# Designing a minibinder against a Streptomyces ArsR/SmtB regulator

The target is an ArsR/SmtB family transcription factor from Streptomyces. Its site spans an N-terminal helix with flanking loops, an arginine-bearing helix and a pair of strands. All structures and outcomes here come from computation, and none from experiment.

Target sequence: MKNEHPSCVVIQYAARGTVPDEQLTVRDLHHRLMALTSPARMELCRHLLGEPITTSELAARLGSSEPQVSRSLRILREAGLVRSTRDGKLVRHRLATDVIRRLGHDVLATVGR

Starting binder, 71 residues: MSPEELAERLDRVIDRIQRNYDANKALYRPGSPPLRRLRRAARAYNQALDAVEEGDYARLERLIERLERLA

Folding the sequences together gives this model.
């Protein structure tokens, strides 16, 4: 696993449901799923599948203002679905695909208790 | 404090949090005070990244101070 441990790795993994043996509460799962219910935020996620991308690049691709994109990124980060890192004066964002891949498992674990 | 100095200070506190986690990993269990503190730090760090993007250096400095208390 090359170059997967920058100085911010622990902060990236502090999202709920990423620590071993951690089970999401119904409230946490709901919060995470609600972050994905917006068509605008789903469209934003489409642009996060590739290389890490800045807020201004996202805004340009979406035809949205930077404040609107920043608000969407905050919602997604709080839900653990986006991770952001500093790159000099810029901040780059990427999708937390590990969290997304386990969503189905998390739903089944929550409803099957 | 200059933007460059603030950026270096932010990098240092995040590195300290990383080192504390690496040395005490077993303590960061679901529901534990260390994990709750780490999650507060993660939220402050995301806000610090917003402050960097906005050029809001007064806010960035306050967030760095919060991170230093949580470290």
């Amino acid at each position: 696993m090359k170059n997967e441990h920058p100085s911010c790795v622990v902060i990236q993994y502090a999202a709920r449901g990423t620590v071993p043996d951690e089970q999401l509460t119904v409230r946490d799962l709901h919060h995470r799923l609600m972050a994905l219910t917006s068509p605008a935020r789903m469209e934003l996620c489409r642009h996060l599948l590739g290389e890490p991308i800045t807020t201004s690049e996202l805004a340009a691709r979406l035809g949205s203002s930077e404040p609107q994109v920043s608000r969407s990124l905050r919602i997604l980060r709080e839900a653990g679905l986006v991770r952001s890192t500093r790159d000099g004066k810029l901040v780059r964002h990427r999708l937390a695909t590990d969290v997304i891949r386990r969503l189905g498992h998390d739903v089944l674990a929550t409803v099957g208790r | 404090m200059s933007p460059e100095e603030l950026a270096e200070r932010l990098d240092r506190v995040i590195d300290r949090i990383q080192r504390n986690y690496d040395a005490n990993k077993a303590l960061y269990r679901p529901g534990s005070p260390p994990l709750r503190r780490l999650r507060r730090a993660a939220r402050a760090y995301n806000q610090a990244l917003d402050a960097v993007e906005e050029g809001d250096y007064a806010r960035l400095e306050r967030l760095i101070e919060r991170l230093e208390r949580l470290a």

Each round applies swaps to the current lead, initially this starting binder.

## The target's arginines and strands

Round 1. If we make D11W+E54Y, do we lose affinity? Binder Asp11, in helix 1, forms a salt bridge with target Arg86. Binder Glu54, in helix 2, forms one with target Arg74.

Result: Yes, predicted affinity falls steeply. The variant cannot be placed reliably, perhaps because neutral, bulky rings cannot replace the charge pairing.

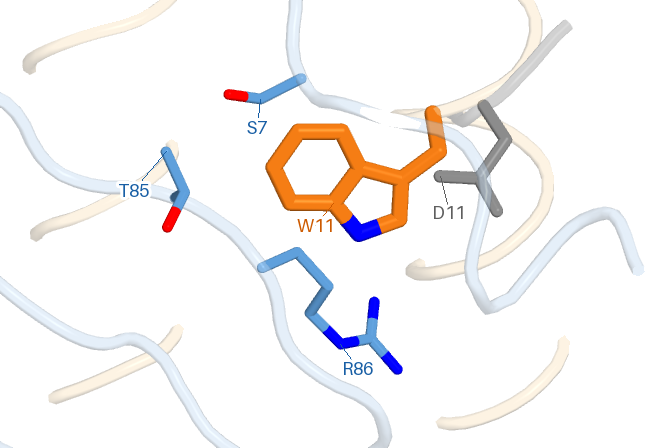
D11W near target Ser7, Thr85 and Arg86, with the old side chain gray, the new one orange and target residues blue. In every panel, a dashed line is a polar contact in that particular model; a bond that most other predictions lack is treated as absent in the text.

Round 2. True or false: L35V+L49Y would outperform the current lead. In binder helix 2, Leu35 rests against target Val19, while Leu49 lies across target Ser84, Thr85, Arg86 and Val91.

Result: False, it is predicted to underperform badly. No dependable binding arrangement emerges. Valine may fall short, or tyrosine may crowd the strands.

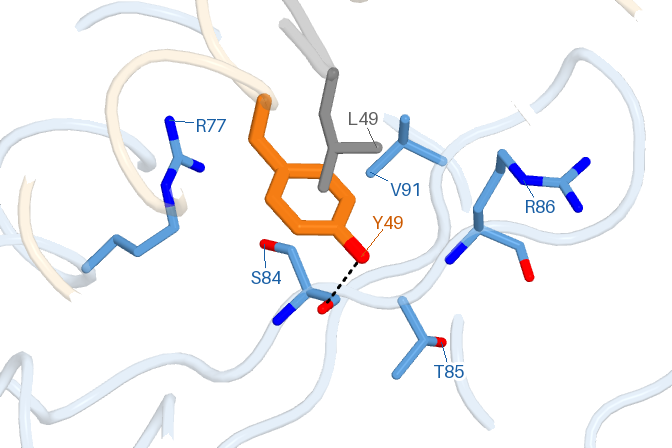
L49Y near target Arg77, Ser84, Thr85, Arg86 and Val91.

Round 3. Does P30Q+E53R compromise binding? Pro30, in the binder's connecting loop, touches target Glu22. Binder Glu53, in helix 2, hydrogen-bonds to target Thr55 and contacts Val91.

Result: Yes, severely, according to the prediction. The complex becomes uncertain. Losing proline may loosen the loop, and arginine may suit this positively charged region poorly.

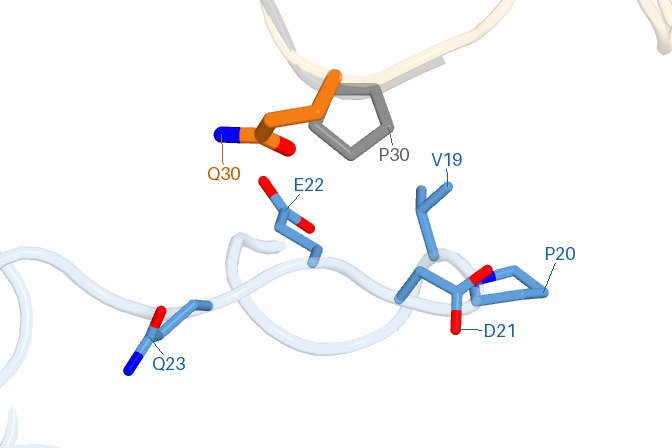
P30Q, laid onto the earlier design's pose, near target Val19, Pro20, Asp21, Glu22 and Gln23.

## The target's N-terminal segment

Round 4. Is binding gained or reduced with Q18M+E53L? Binder Gln18, in helix 1, only grazes target Pro6 through Val10. Binder Glu53 has its hydrogen bond to target Thr55.

Result: Greatly reduced, in the model, with no trustworthy placement. Both swaps make polar side chains hydrophobic, and leucine's cannot hydrogen-bond, which may explain the loss.

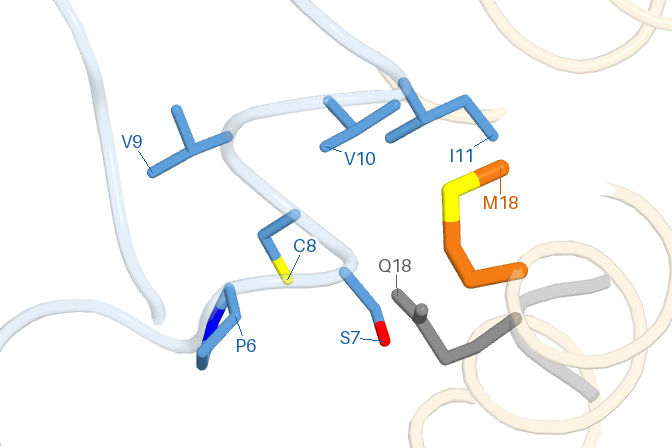
Q18M beside target Pro6 through Ile11.

Round 5. Would you keep R39A+Y45V or drop it? In binder helix 2, Arg39 hydrogen-bonds to the backbone of target Ala14 and Ala15 and pairs with Glu22, despite lying against the like-charged Arg16. Binder Tyr45 contacts target Ile11.

Result: Drop it; predicted binding suffers heavily. The binder finds no convincing position, probably because the small replacements cannot reach the same partners.

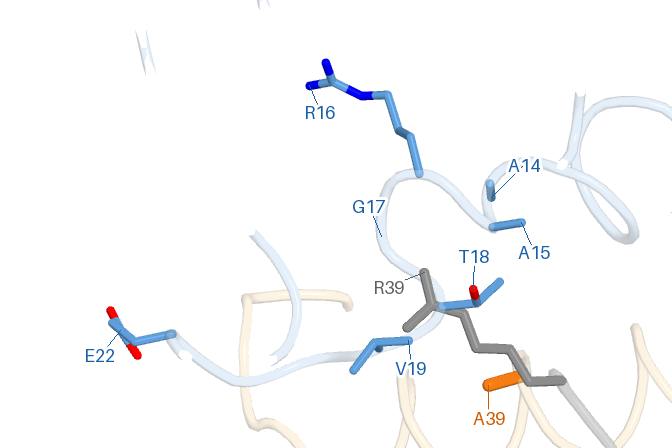
R39A near target Ala14 through Val19, and Glu22.

Round 6. How would binding shift with D11R+Q18N? Binder Asp11 pairs with target Arg86, and binder Gln18 skims the target's N-terminal segment.

Result: It would likely weaken a great deal. The modelled arrangement is again unreliable. Arginine facing target Arg86 could turn attraction into repulsion, though the shorter amide at 18 may also contribute.

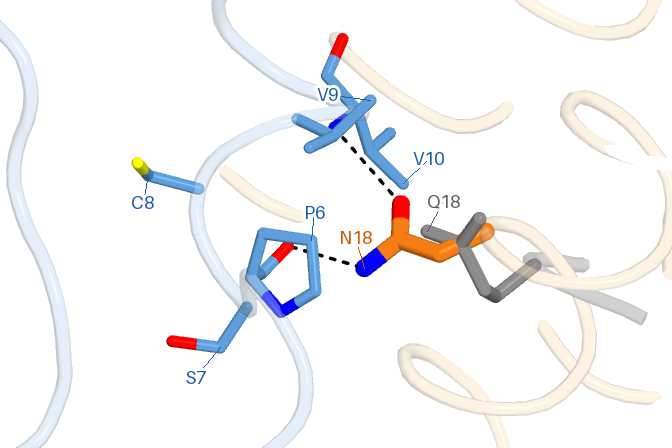
Q18N beside target Pro6 through Val10.

## Around target Thr55 and the strands

Round 7. If we make L10H+E53D, do we lose affinity? Binder Leu10, in helix 1, hardly reaches target Arg86. Binder Glu53 meets target Thr55 and Val91.

Result: No, we gain predicted affinity, and this becomes the current lead. Binder His10 leans on and hydrogen-bonds to target Arg86, while binder Asp53 keeps the glutamate's contacts. The backbone of binder Ala7 also bonds to that arginine, and binder Ile14 and Tyr45 pick up target Ile11 and Gln12 respectively. Better engagement of Arg86 plausibly outweighs the loss of binder Glu54's salt bridge, but neither swap is tested alone.

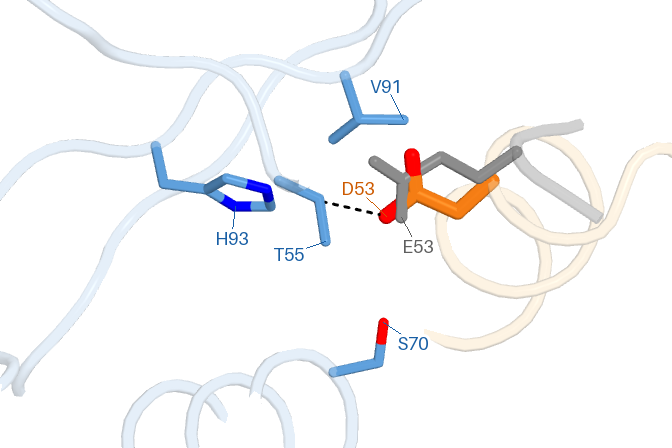
E53D near target Thr55, Ser70, Val91 and His93.

Round 8. True or false: P30R+Y45K would outperform the current lead. Binder Pro30 touches target Glu22. Binder Tyr45 covers target Ile11 and Gln12 and hydrogen-bonds to the Ser84 backbone.

Result: False, it is expected to fall far behind. Binder Arg30 reaches target Thr25 and the Gln23 backbone, and binder Lys45 pairs with target Glu4 while still touching Ile11. However, binder Ala7 and His10 lose their hydrogen bonds to target Arg86. The new contacts apparently cannot replace those bonds and the tyrosine's own.

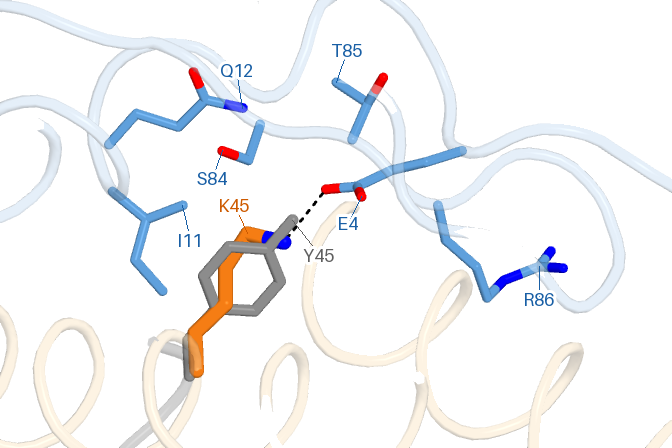
Y45K near target Glu4, Ile11, Gln12, Ser84, Thr85 and Arg86.

## Target Val10, Arg77 and the loop between the strands

Round 9. Does Q18I+D50W compromise binding? Binder Gln18 now lies against target Val9 and Val10 and hydrogen-bonds to the latter's backbone. Binder Asp50, in helix 2, bridges target Arg74 and Arg77.

Result: Yes, the predicted damage is large. No credible complex appears, plausibly because neither new side chain can reproduce those polar interactions.

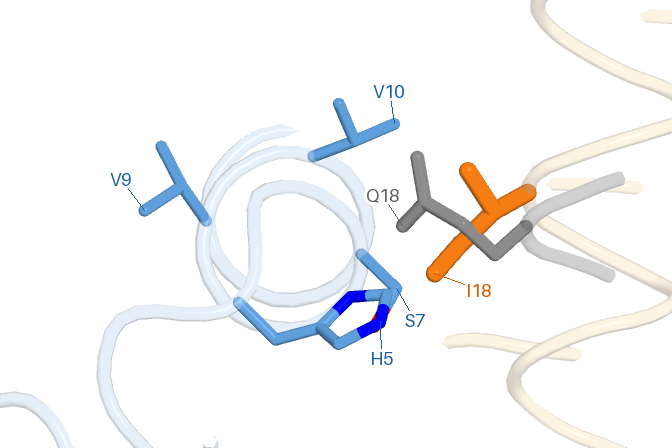
Q18I near target His5, Ser7, Val9 and Val10.

Round 10. Is binding gained or reduced with A7F+N46S? Binder Ala7, in helix 1, bonds to target Arg86 through its backbone. Binder Asn46, in helix 2, only brushes target Arg77.

Result: Gained, by prediction, so both swaps join the current lead. Binder Phe7 keeps the backbone bond and spreads over target Arg86, Gly88 and Lys89. Binder Ser46 hydrogen-bonds to target Arg77 through both backbone and side chain. Some packing is lost elsewhere, but the ring's coverage, the serine's fit or both seem to compensate.

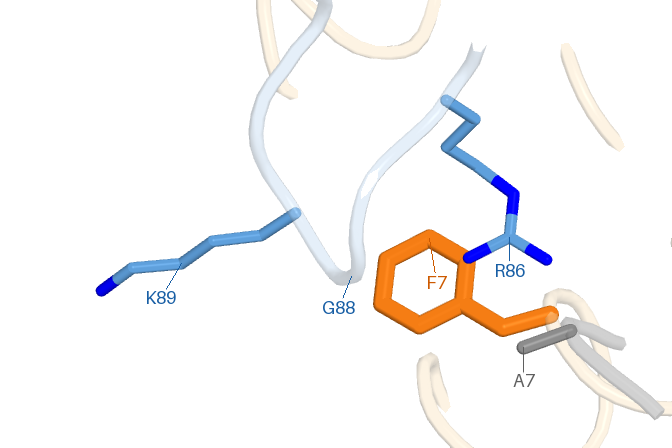
A7F near target Arg86, Gly88 and Lys89.

Round 11. Would you keep A44I+G55R or drop it? Neither binder Ala44, in helix 2, nor binder Gly55, in the loop after it, touches the target consistently.

Result: Keep it; modelled binding improves, making this the current lead. Binder Arg55 hydrogen-bonds to the backbone of target Lys89, probably thanks to its long reach. Binder Ile44 still has no lasting contact, so the interface does not explain any share it has in the gain.

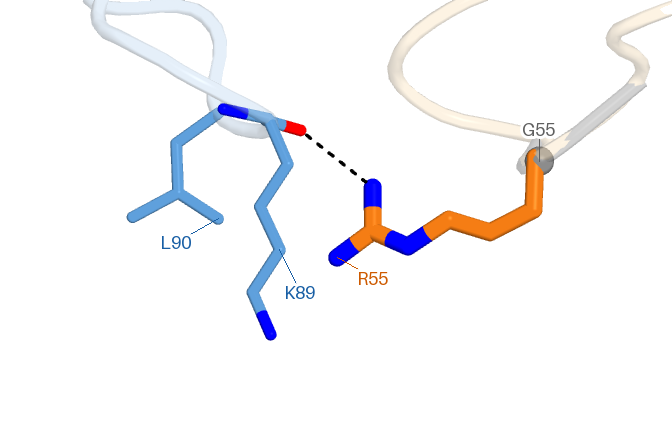
G55R near target Lys89 and Leu90.

Round 12. How would binding shift with A41V+R55N? Binder Ala41, in helix 2, is just within reach of target Ile11. Binder Arg55 holds the backbone of target Lys89.

Result: It would likely weaken. Binder Val41 remains marginal, binder Asn55 has no steady partner, and binder Tyr45 loses its bond to target Ser84. Asparagine may be too short, though valine could also disturb the nearby tyrosine.

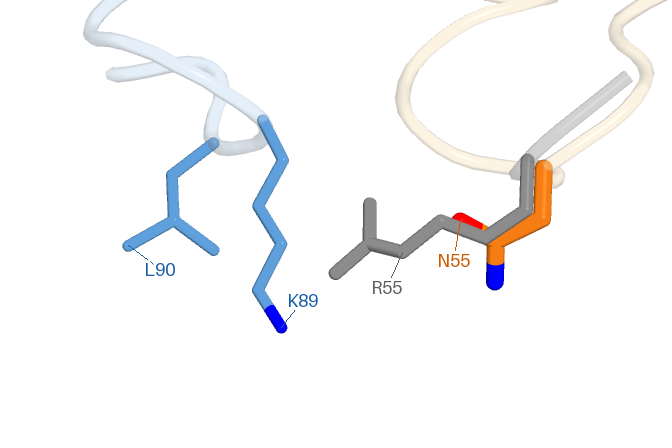
R55N near target Lys89 and Leu90.

## Both ends of the interface

Round 13. If we make L35A+D50E, do we lose affinity? Binder Leu35 contacts target Val19, and binder Asp50 pairs with target Arg74 and Arg77.

Result: Yes, computed affinity falls. Binder Ala35 touches target Thr18 instead, and binder Glu50 pairs only with Arg74. Binder Arg39 gains a salt bridge to target Asp28 but loses its bond to Ala14. Side-chain length seems to matter, even with charge conserved.

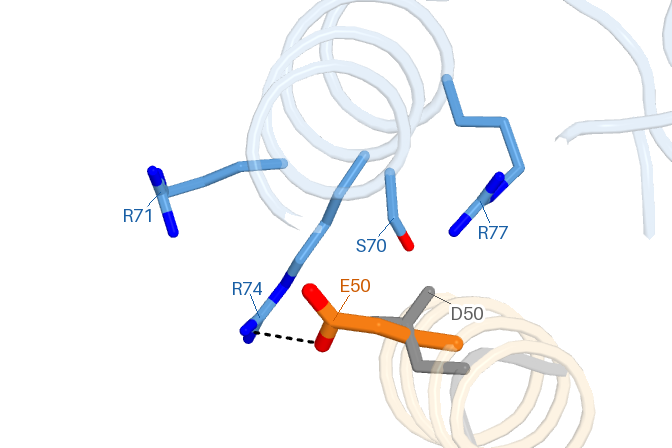
D50E near target Ser70, Arg71, Arg74 and Arg77.

Round 14. True or false: F7Y+R55I would outperform the current lead. Binder Phe7 covers target Arg86, Gly88 and Lys89, and binder Arg55 bonds to the Lys89 backbone.

Result: False, it is predicted to underperform. Binder Tyr7 keeps the other contacts but misses target Gly88, and binder Ile55 has no persistent contact. As in round 12, losing the arginine's hydrogen bond is a plausible cause.

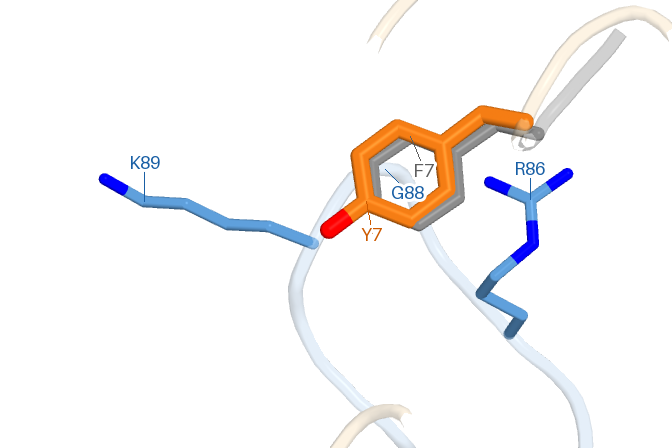
F7Y near target Arg86, Gly88 and Lys89.

Round 15. Does L35N+V52F compromise binding? Binder Leu35 sits against target Val19. Binder Val52, in helix 2, nestles among target Arg86, Lys89 and Val91.

Result: Yes, sharply, in the prediction. Binder Asn35 merely grazes target Glu22, and binder Phe52 loses Lys89. Binder Tyr21 and Ala42 gain contacts, but His10 and Leu49 lose theirs with target Arg86. The ring may crowd that arginine, while asparagine probably suits the hydrophobic Val19 poorly.

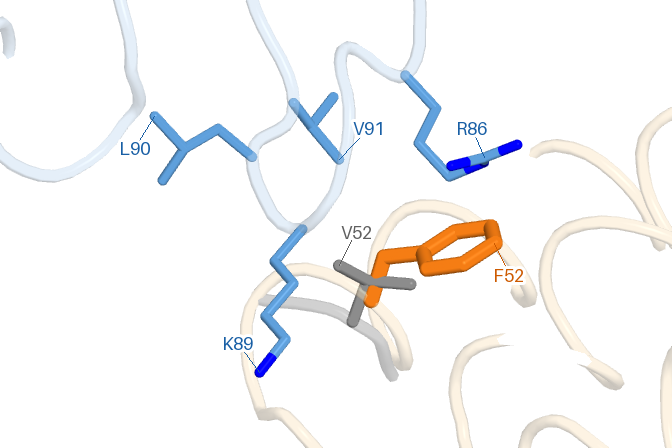
V52F near target Arg86, Lys89, Leu90 and Val91.

Round 16. Is binding gained or reduced with I14L+Q18L? In binder helix 1, Ile14 contacts target Ile11, and Gln18 touches target Val10 and bonds to its backbone.

Result: Reduced, as modelled. Binder Leu14 and Leu18 instead meet target Ser7 and Pro6 respectively. Giving up the hydrogen bond and the hydrophobic Ile11 contact is a likely cost.

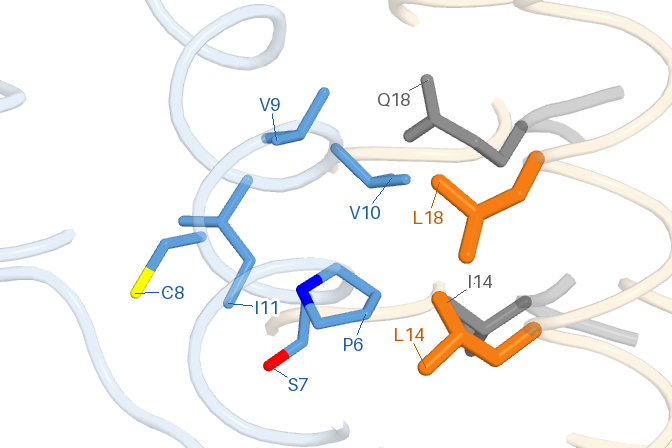
Q18L and I14L beside target Pro6 through Ile11.

## What this target wants

The best design comes from round 11 and carries A7F+L10H+A44I+N46S+E53D+G55R. Its interface is confidently modelled, and it is predicted to bind far better than the start.

Final binder: MSPEELFERHDRVIDRIQRNYDANKALYRPGSPPLRRLRRAARIYSQALDAVDERDYARLERLIERLERLA

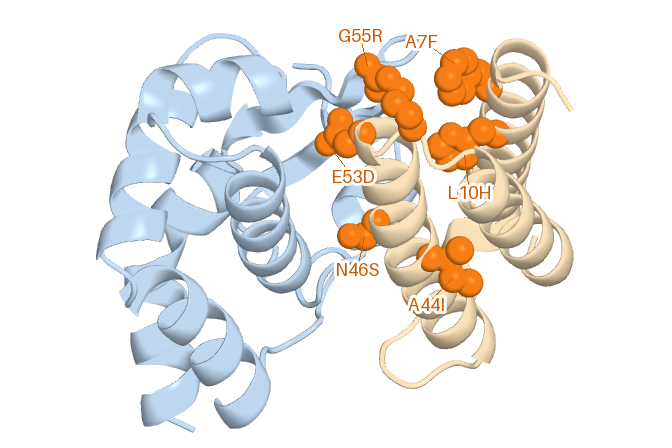
The final complex, with the target pale blue, the binder pale orange and side chains that differ from the start as orange spheres.

The predictions favor surrounding target Arg86 with a phenyl ring at binder position 7, hydrogen-bonding His10, acidic Asp11, and aliphatic Leu49 and Val52. Nearby, they favor binder Asp50 between target Arg74 and Arg77, small polar Ser46 at Arg77, a short acid at 53 for target Thr55, and long Arg55 for the Lys89 backbone.

Along the target's N-terminal segment, they favor hydrophobic binder Ile14, Leu35 and Leu38, with Tyr21 against target Val10 and Pro30 against Glu22. Binder Gln18, Arg39 and Tyr45 each combine packing with a hydrogen bond to target backbone.

The predictions discourage aromatic bulk at binder 49, 50 or 52, positive charge at 11 or 53, smaller residues at 35 or 55, and replacing Gln18, Pro30 or Tyr45. Every swap is tested with a partner, so these single-position preferences remain inferences.